A protein built from stacked helices poses a mixed chemical problem. Along this site, greasy leucines, isoleucines and aromatic rings lie among charged and amide side chains, so a binder has to cover the hydrocarbon without stranding a polar group away from water or a partner. The target is a tetratricopeptide repeat protein from Actinomycetes, possibly just one domain of it, and the binder is a 76-residue minibinder with three helices. The structures and binding outcomes described here are all predictions, with no affinity measurements behind them.

Target sequence: MVGLGLLLDEKDLPEEAKHWIRKAAKKSDSEAMLILAILLRNTGHLEEAEHWLRKAVEQGNTNASVALGLLLQDTERTEEAEHWLRKAADAGNTIAMNNLGALLRETGRAEEAGHWFRLALKAQDSD

Starting binder: DDDDDDEDEEEEELEERLWRQASNGGFRWKALARSVAKRLRRRRRASPDDDDDDDDDDEEEEEEALIRALLALLRA

In silico complex, binder last:
Amino acid sequence: MVGLGLLLDEKDLPEEAKHWIRKAAKKSDSEAMLILAILLRNTGHLEEAEHWLRKAVEQGNTNASVALGLLLQDTERTEEAEHWLRKAADAGNTIAMNNLGALLRETGRAEEAGHWFRLALKAQDSD
Amino acid sequence: DDDDDDEDEEEEELEERLWRQASNGGFRWKALARSVAKRLRRRRRASPDDDDDDDDDDEEEEEEALIRALLALLRA
Repeated sequence: MVGLGLLLDEKDLPEEAKHWIRKAAKKSDSEAMLILAILLRNTGHLEEAEHWLRKAVEQGNTNASVALGLLLQDTERTEEAEHWLRKAADAGNTIAMNNLGALLRETGRAEEAGHWFRLALKAQDSD
Repeated sequence: DDDDDDEDEEEEELEERLWRQASNGGFRWKALARSVAKRLRRRRRASPDDDDDDDDDDEEEEEEALIRALLALLRA
């Protein structure tokens, strides 16, 4: 398990949380992969975080697509980030719509950014 | 005529708020972490372990500890 040993050695993480992550990783749970990646990213293990995010995306986790986009954006891989944010936004993920809009605005595509922000607002109101 | 102007102003204000939130790198990851935590809590409540015995309290404690750790780590 790439990166799992690094995280399980983290002393700030409670033993109960480590136990949950270990159990969920054995089941190939895409939410566990996403959580593992978020924790790895937070501790500076970016290559390992990307590995787990790509696995979670393969299992159809759209929040993992968002996380992958954010990680790529944080590491200045903006064109790749846009791809994953757009894929998640097309699937209806409101967080992705907001972040895609922000990325588009930052890169000078304000009209397209507005489109995605308006979709995000409508999705929030449809509760 | 000027009805569209009122709607455009409100929409532009909301879009600018979303832009400011999404442009904050810490906010982006915290928003995602909160969404993940919410999904975990919903998944636990939808679990069919309502027919379980006394041991279910430990699993709930483990999941809440993870959620707290996740949110706490994103503050650092």

Each round mutates the running best, which at first is the starting binder. Mutated residues always belong to the binder, and the residues they touch belong to the target.

Round 1 changes glutamate 16 to leucine and leucine 18 to asparagine, both in helix 1. The binder's Glu16 forms a salt bridge with target Arg105, while Leu18 rests against target Asn98, Phe117 and Leu121. Predicted binding is about the same. Leu16 finds no lasting partner and Asn18 only grazes that patch, which suggests that neither original contact is indispensable.

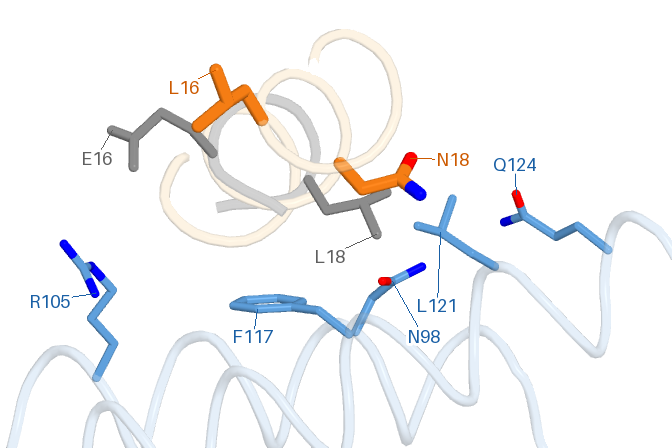
Leucine 18 to asparagine and glutamate 16 to leucine, with old side chains gray, new ones orange, and target residues including Arg105, Phe117 and Leu121 blue. Each close-up shows one of several predicted models, with close polar atoms joined by dashes; the text follows the consensus of the predictions, so the two can differ.

Round 2 pairs leucine 18 to valine with arginine 43 to glutamine. Leu18 lies on the Phe117 patch, and Arg43, in helix 2, pairs with target Asp29. Affinity is expected to stay much as it was. Val18 keeps the leucine's neighbours, while Gln43 gives up the salt bridge, apparently at little cost when the replacement is polar.

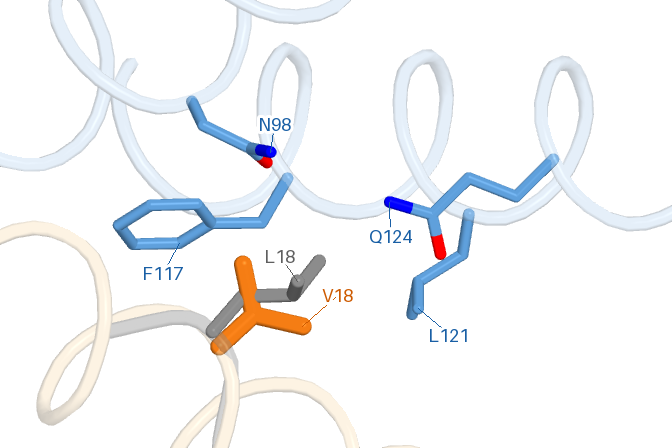
Leucine 18 to valine, beside target Asn98, Phe117 and Leu121.

Round 3 moves to helix 3, with glutamate 62 to aspartate and leucine 74 to methionine. Glu62 touches target Glu16 and His19 and bridges to Lys23; Leu74 skims target Ile38, Arg41 and Asn42. Predicted binding hardly changes. Asp62 meets target Glu16 and Trp20 but loses the bridge, Met74 settles against Ile38 and Asn42, and binder Leu73 loses a backbone hydrogen bond. Gains and losses may cancel.

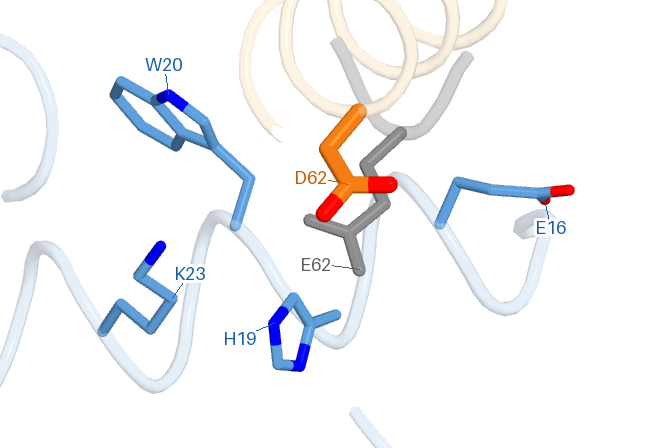
Glutamate 62 to aspartate, near target Glu16, His19, Trp20 and Lys23.

In round 4, alanine 31 to glycine accompanies leucine 74 to methionine. Ala31 only brushes target Ile95, and Leu74 sits loosely by Ile38, Arg41 and Asn42. The variant is predicted to bind about as tightly as before. Gly31 remains marginal and Met74 again draws closer to Ile38 and Asn42, so that extra contact seems worth little.

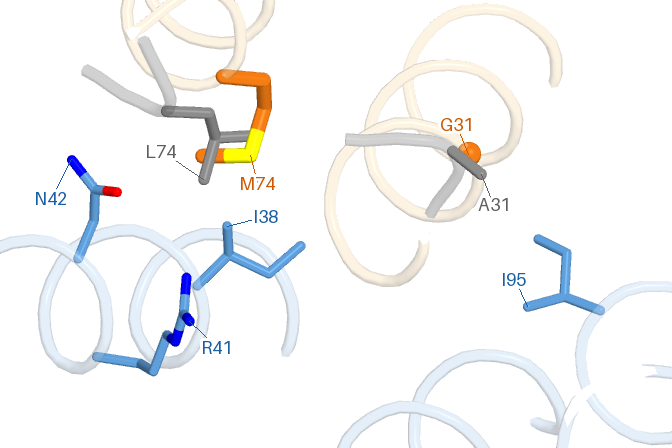
Leucine 74 to methionine and alanine 31 to glycine, with target Ile38, Asn42 and Ile95.

Round 5 tries arginine 43 to methionine and alanine 65 to valine. Arg43 bridges to target Asp29, and Ala65 lightly touches target Glu16 and Ala17. The pair is predicted to weaken binding. The variant cannot be placed reliably on the target, so its contacts offer no explanation. Since glutamine removed the same bridge harmlessly, the branched valine or a greasy methionine near an acid is a likelier cause.

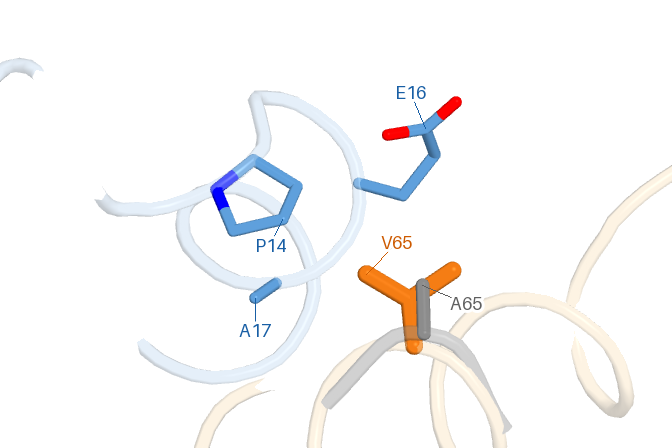
Alanine 65 to valine, laid onto the earlier pose beside target Pro14, Glu16 and Ala17.

Round 6 makes glutamate 16 to tyrosine and leucine 73 to isoleucine. The glutamate pairs with target Arg105; Leu73 leans on target Leu39 and shares a backbone hydrogen bond with Asn42. No real change in affinity is expected. Tyr16 holds no partner and Ile73 lies against Asn42, again suggesting that the Arg105 bridge is dispensable.

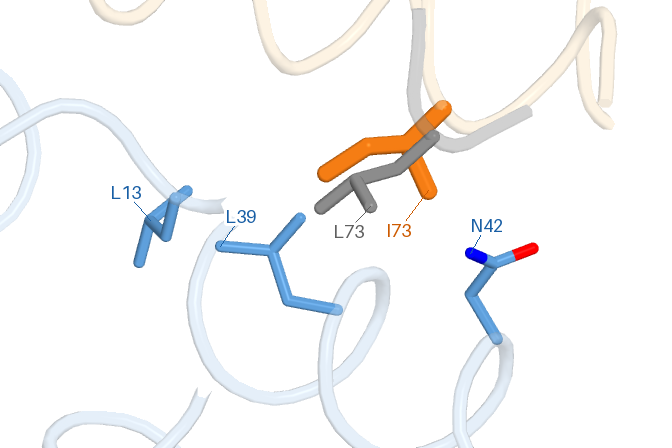
Leucine 73 to isoleucine, near target Leu13, Leu39 and Asn42.

Round 7 introduces leucine 14 to arginine and alanine 33 to lysine. Leu14, in helix 1, touches target Leu121, whereas Ala33, in helix 2, has no regular partner. This design is predicted to bind far more tightly. Arg14 keeps Leu121 and adds a salt bridge to target Asp125, and Lys33 reaches target Ile38. Both side chains offer a hydrocarbon stem with a charged tip, which plausibly suits this mixed surface, though their contributions cannot be separated. Both enter the running best.

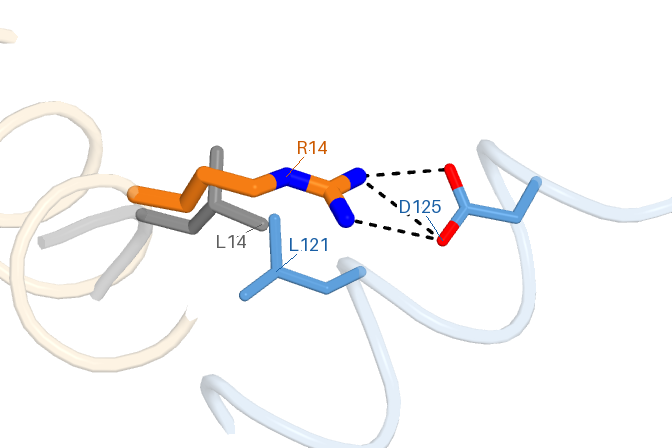
Leucine 14 to arginine, with target Leu121 and Asp125.

Round 8 combines tryptophan 19 to aspartate with glutamate 62 to isoleucine. Trp19 covers target Ala102, Arg105 and Phe117, while Glu62 now touches target Trp20 and bridges to Lys23. Predicted binding is stronger, and both mutations are carried forward. The binder shifts: Ile62 lies on target Trp20 and Ala24, and binder Asp58 and Glu61 also reach Trp20. Asp19 scarcely meets Arg105, and helix 1 loses its bridges to Asp125 and Arg105. Better burial of the target's tryptophan may outweigh those losses.

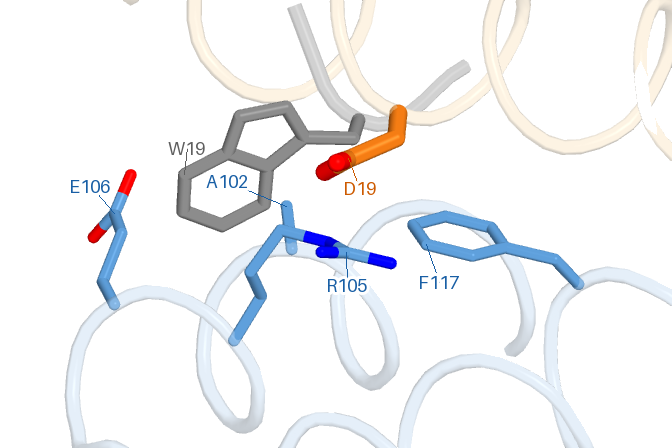
Tryptophan 19 to aspartate, near target Ala102, Arg105, Glu106 and Phe117.

Round 9 tests leucine 18 to isoleucine and arginine 43 to tyrosine. In the running best, Leu18 touches target Phe117, and Arg43 pairs with Asp29 while lying along Glu31. The mutations are expected to reduce affinity sharply. The binder shifts again, and neither new residue keeps a contact. Isoleucine's branching or tyrosine's bulk could be responsible, although the earlier tolerance of branched valine at 18 casts more suspicion on the tyrosine.

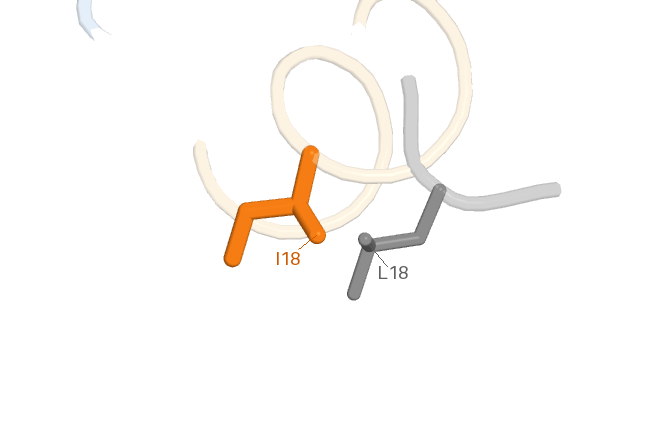
Leucine 18 to isoleucine, with the old binder laid onto the new pose and no target residue near enough to draw.

Round 10 brings glutamate 11 to aspartate and leucine 18 to asparagine. Glu11 has no stable partner at this stage, and Leu18 touches only target Phe117. Predicted binding is essentially unchanged. Neither replacement engages the target, so this stretch of helix 1 probably contributes little in the current pose.

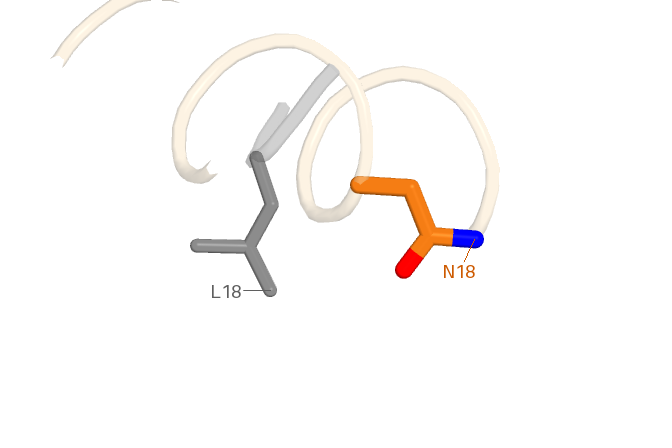
Leucine 18 to asparagine, with the old binder laid onto the new pose and no target residue within drawing range.

Round 11 changes aspartate 2 to phenylalanine and aspartate 19 to tyrosine. Asp2 sits in a loop without lasting target contact, and Asp19 just grazes target Arg105. The pair is expected to enhance affinity, and both mutations join the running best. Tyr19 spreads over target Ala102, Arg105, Glu106 and Phe117, and the helix 1 bridges to Asp125 and Arg105 return. Phe2 finds no partner, so the restored ring at 19 is the likelier cause, though it is not tested alone.

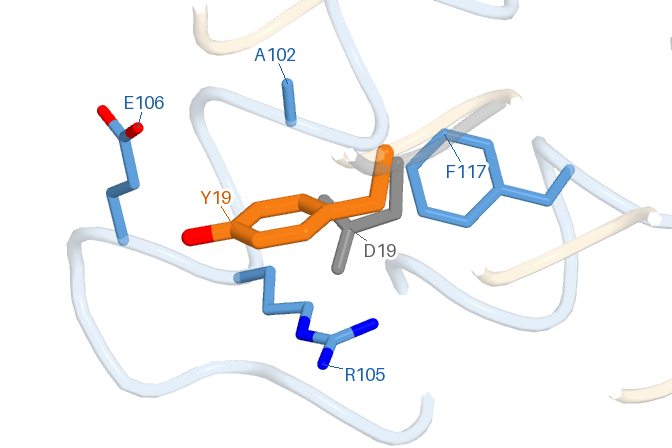
Aspartate 19 to tyrosine, with target Ala102, Arg105, Glu106 and Phe117.

Round 12 applies leucine 32 to phenylalanine and arginine 68 to glutamate. Leu32, in helix 2, nestles among target Asn63, Val66 and Ala67; Arg68, in helix 3, lies across target Leu13 and Pro14. Predicted binding is much weaker. Phe32 additionally reaches Leu34, Leu70 and Ile95, but binder Val36 leaves target Ile35 and Glu68 makes only glancing contact. The ring may prop the helix away from the surface, or the arginine's cover may be missed.

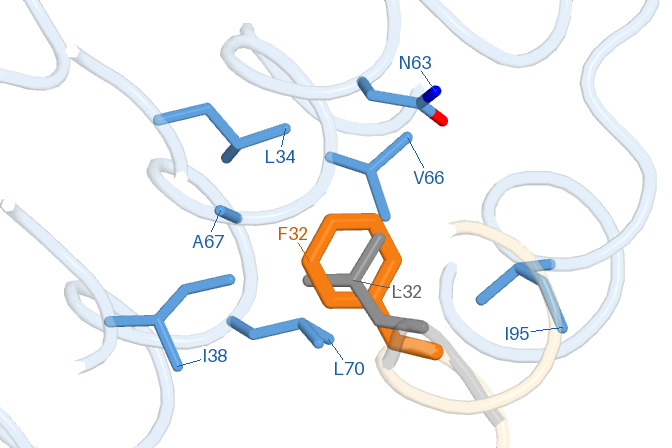
Leucine 32 to phenylalanine, among target Leu34, Asn63, Val66, Ala67, Leu70 and Ile95.

Round 13 takes aspartate 4 to proline and alanine 72 to histidine. Asp4 is a loop residue with no regular partner, and Ala72 brushes target Asp12. Expected affinity stays level. Pro4 remains unengaged, while His72 meets target Asp12 and Leu13, a contact perhaps too exposed to add much.

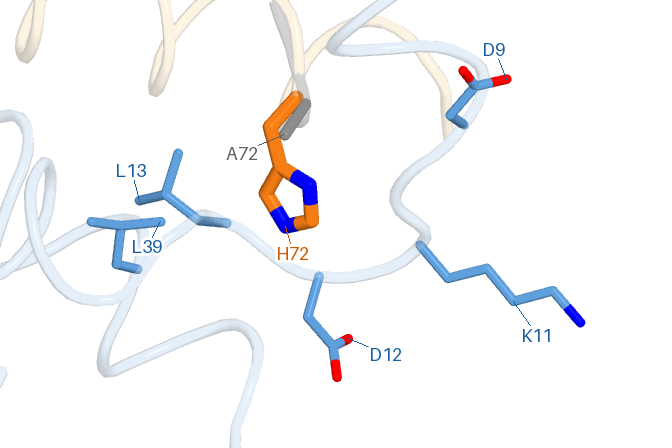
Alanine 72 to histidine, near target Asp12 and Leu13.

In round 14 the mutations are arginine 41 to isoleucine and aspartate 58 to glutamate. The binder's Arg41 holds no target residue, while Asp58 touches target Trp20 and bridges to Lys23. The variant is predicted to bind about equally well. Ile41 stays free and Glu58 adds a bridge to target Lys27. Water competes for surface charges, which may explain why this brings no gain.

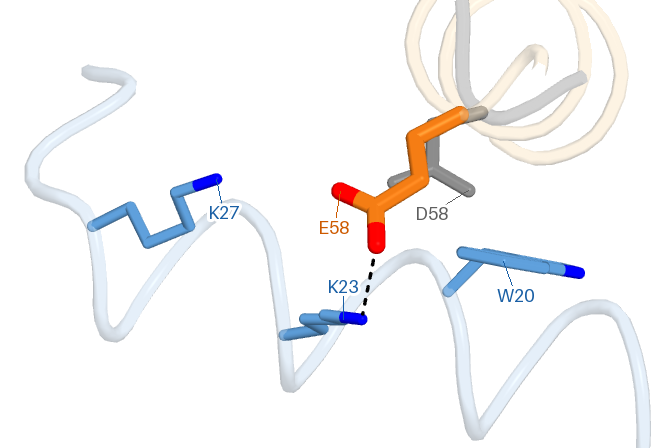
Aspartate 58 to glutamate, with target Trp20, Lys23 and Lys27.

Round 15 converts leucine 18 to methionine and alanine 65 to methionine. Leu18 is back on target Asn98, Phe117 and Leu121, and Ala65 now fits against target Ala17 and Ile21. Together they are predicted to weaken binding greatly. Met18 loses Asn98, Met65 trades Ile21 for Trp20, and binder Arg68 leaves target Leu13 and Pro14. With round 5, this hints that position 65 has little spare room, though neither round isolates it.

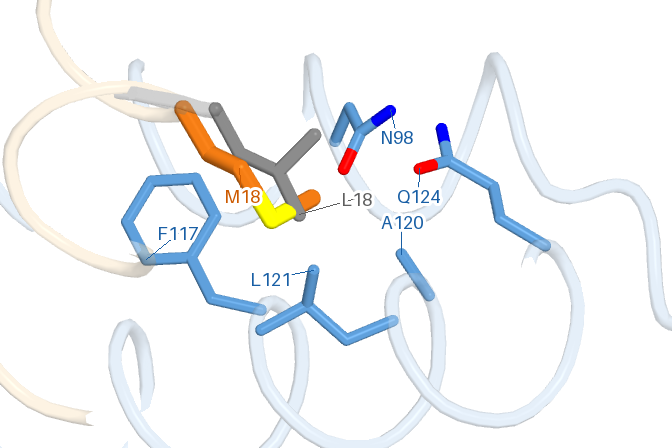
Leucine 18 to methionine, beside target Asn98, Phe117 and Leu121.

Round 16 couples tryptophan 29 to aspartate with leucine 40 to lysine. Trp29 lies against target Arg41, Ala67, Leu70 and Leu71 and hydrogen bonds to Asp74; Leu40 touches target Glu31. The design is predicted to bind far more weakly. No trustworthy bound arrangement emerges, so any reason is tentative, but aspartate would remove a broad hydrophobic face and put a negative charge near Asp74.

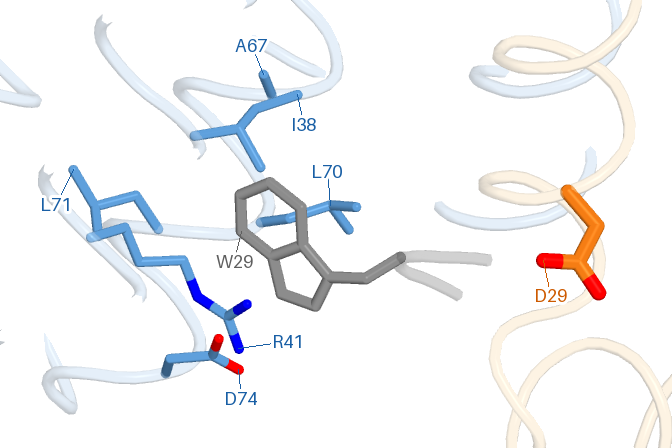
Tryptophan 29 to aspartate, laid onto the earlier pose among target Arg41, Leu70, Leu71 and Asp74.

Round 17 makes serine 23 to lysine and alanine 69 to glutamine. Ser23, in helix 1, skims target Ala102 and Glu106, and Ala69 sits on target Leu13. These mutations are expected to reduce affinity substantially. The new lysine bridges to Glu106, but Gln69 loses Leu13 and binder Asp58 leaves target Trp20. A longer, polar residue at 69 may unseat helix 3 by more than the bridge repays.

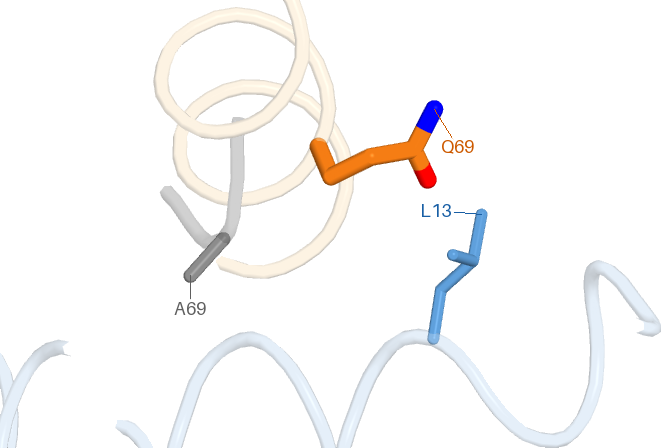
Alanine 69 to glutamine beside target Leu13, with the old binder laid onto the new pose.

Round 18 changes glutamate 61 to valine and leucine 73 to phenylalanine. Glu61 flanks target Trp20, and Leu73 rests on target Ile38 and Leu39. Predicted binding is weaker. Phe73 keeps the same partners, but Val61 has none, and binder Asp58 and Arg68 lose their contacts with Trp20 and the Leu13 loop respectively. Either mutation might disturb how helix 3 lies.

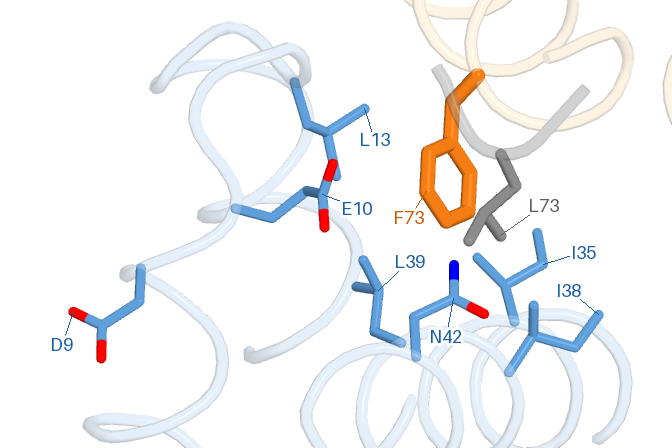
Leucine 73 to phenylalanine, near target Leu13, Ile38, Leu39 and Asn42.

Round 19 pairs glutamate 16 to glycine with leucine 32 to tyrosine. The glutamate bridges to target Arg105, and Leu32 sits among target Asn63, Val66 and Ala67. The variant is predicted to bind much more weakly. Gly16 loses the bridge. Tyr32 adds Leu34, Leu70, Ile95 and a hydrogen bond to the Asn63 backbone, yet binder Val36 leaves target Ile35 and Asn63. The echo of round 12 suggests that a ring overfills this spot, although glycine may also loosen helix 1.

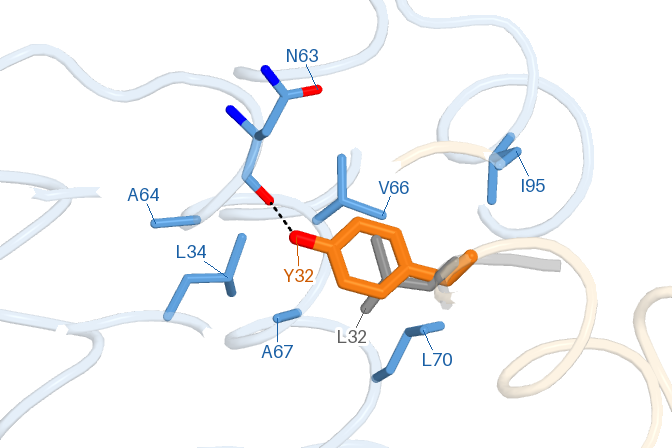
Leucine 32 to tyrosine, among target Leu34, Asn63, Val66, Ala67, Leu70 and Ile95.

The best design overall comes from round 11 and is predicted to bind far more tightly than the start. Its net changes are aspartate 2 to phenylalanine, leucine 14 to arginine, tryptophan 19 to tyrosine, alanine 33 to lysine and glutamate 62 to isoleucine.

Final sequence: DFDDDDEDEEEEEREERLYRQASNGGFRWKALKRSVAKRLRRRRRASPDDDDDDDDDDEEEIEEALIRALLALLRA

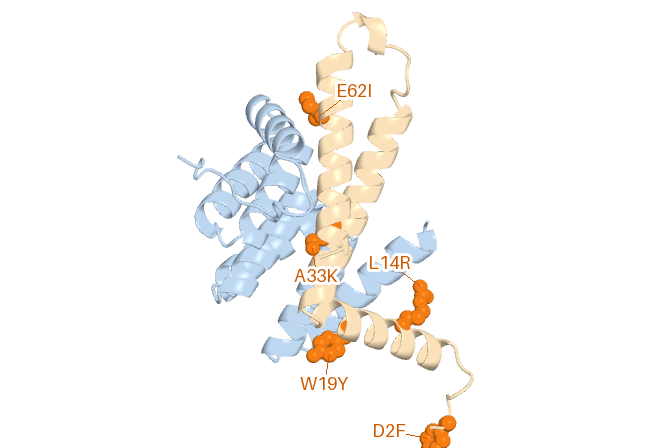
The whole final complex, with the target pale blue, the binder pale orange, and side chains that differ from the start as orange spheres.

The predictions favor a binder that seats all three helices at once, with the caveat that every mutation came paired with another. In helix 1 they favor arginine at 14, reaching target Asp125, and an aromatic ring at 19 over target Arg105 and Phe117. Position 16 tolerates leucine or tyrosine, and 18 accepts valine or asparagine, though isoleucine and methionine there accompany large predicted losses.

In helix 2 they favor tryptophan at 29 against target Leu70 and Leu71, and leucine rather than a ring at 32, leaving Val36 in touch with target Ile35. Arginine or glutamine suits 43 better than methionine or tyrosine. Lysine at 33 arrives with a large predicted gain, but ends up near the like charge of target Arg41, so its own value is uncertain.

In helix 3 they favor a hydrophobic residue at 62 on target Trp20, small alanines at 65 and 69, and keeping Glu61, Arg68 and an aliphatic side chain at 73. Avoid adding bulk where the fit is already close, and do not count on an extra salt bridge or peripheral contact: in these models, a local gain is worth little if neighbouring residues lose their hold.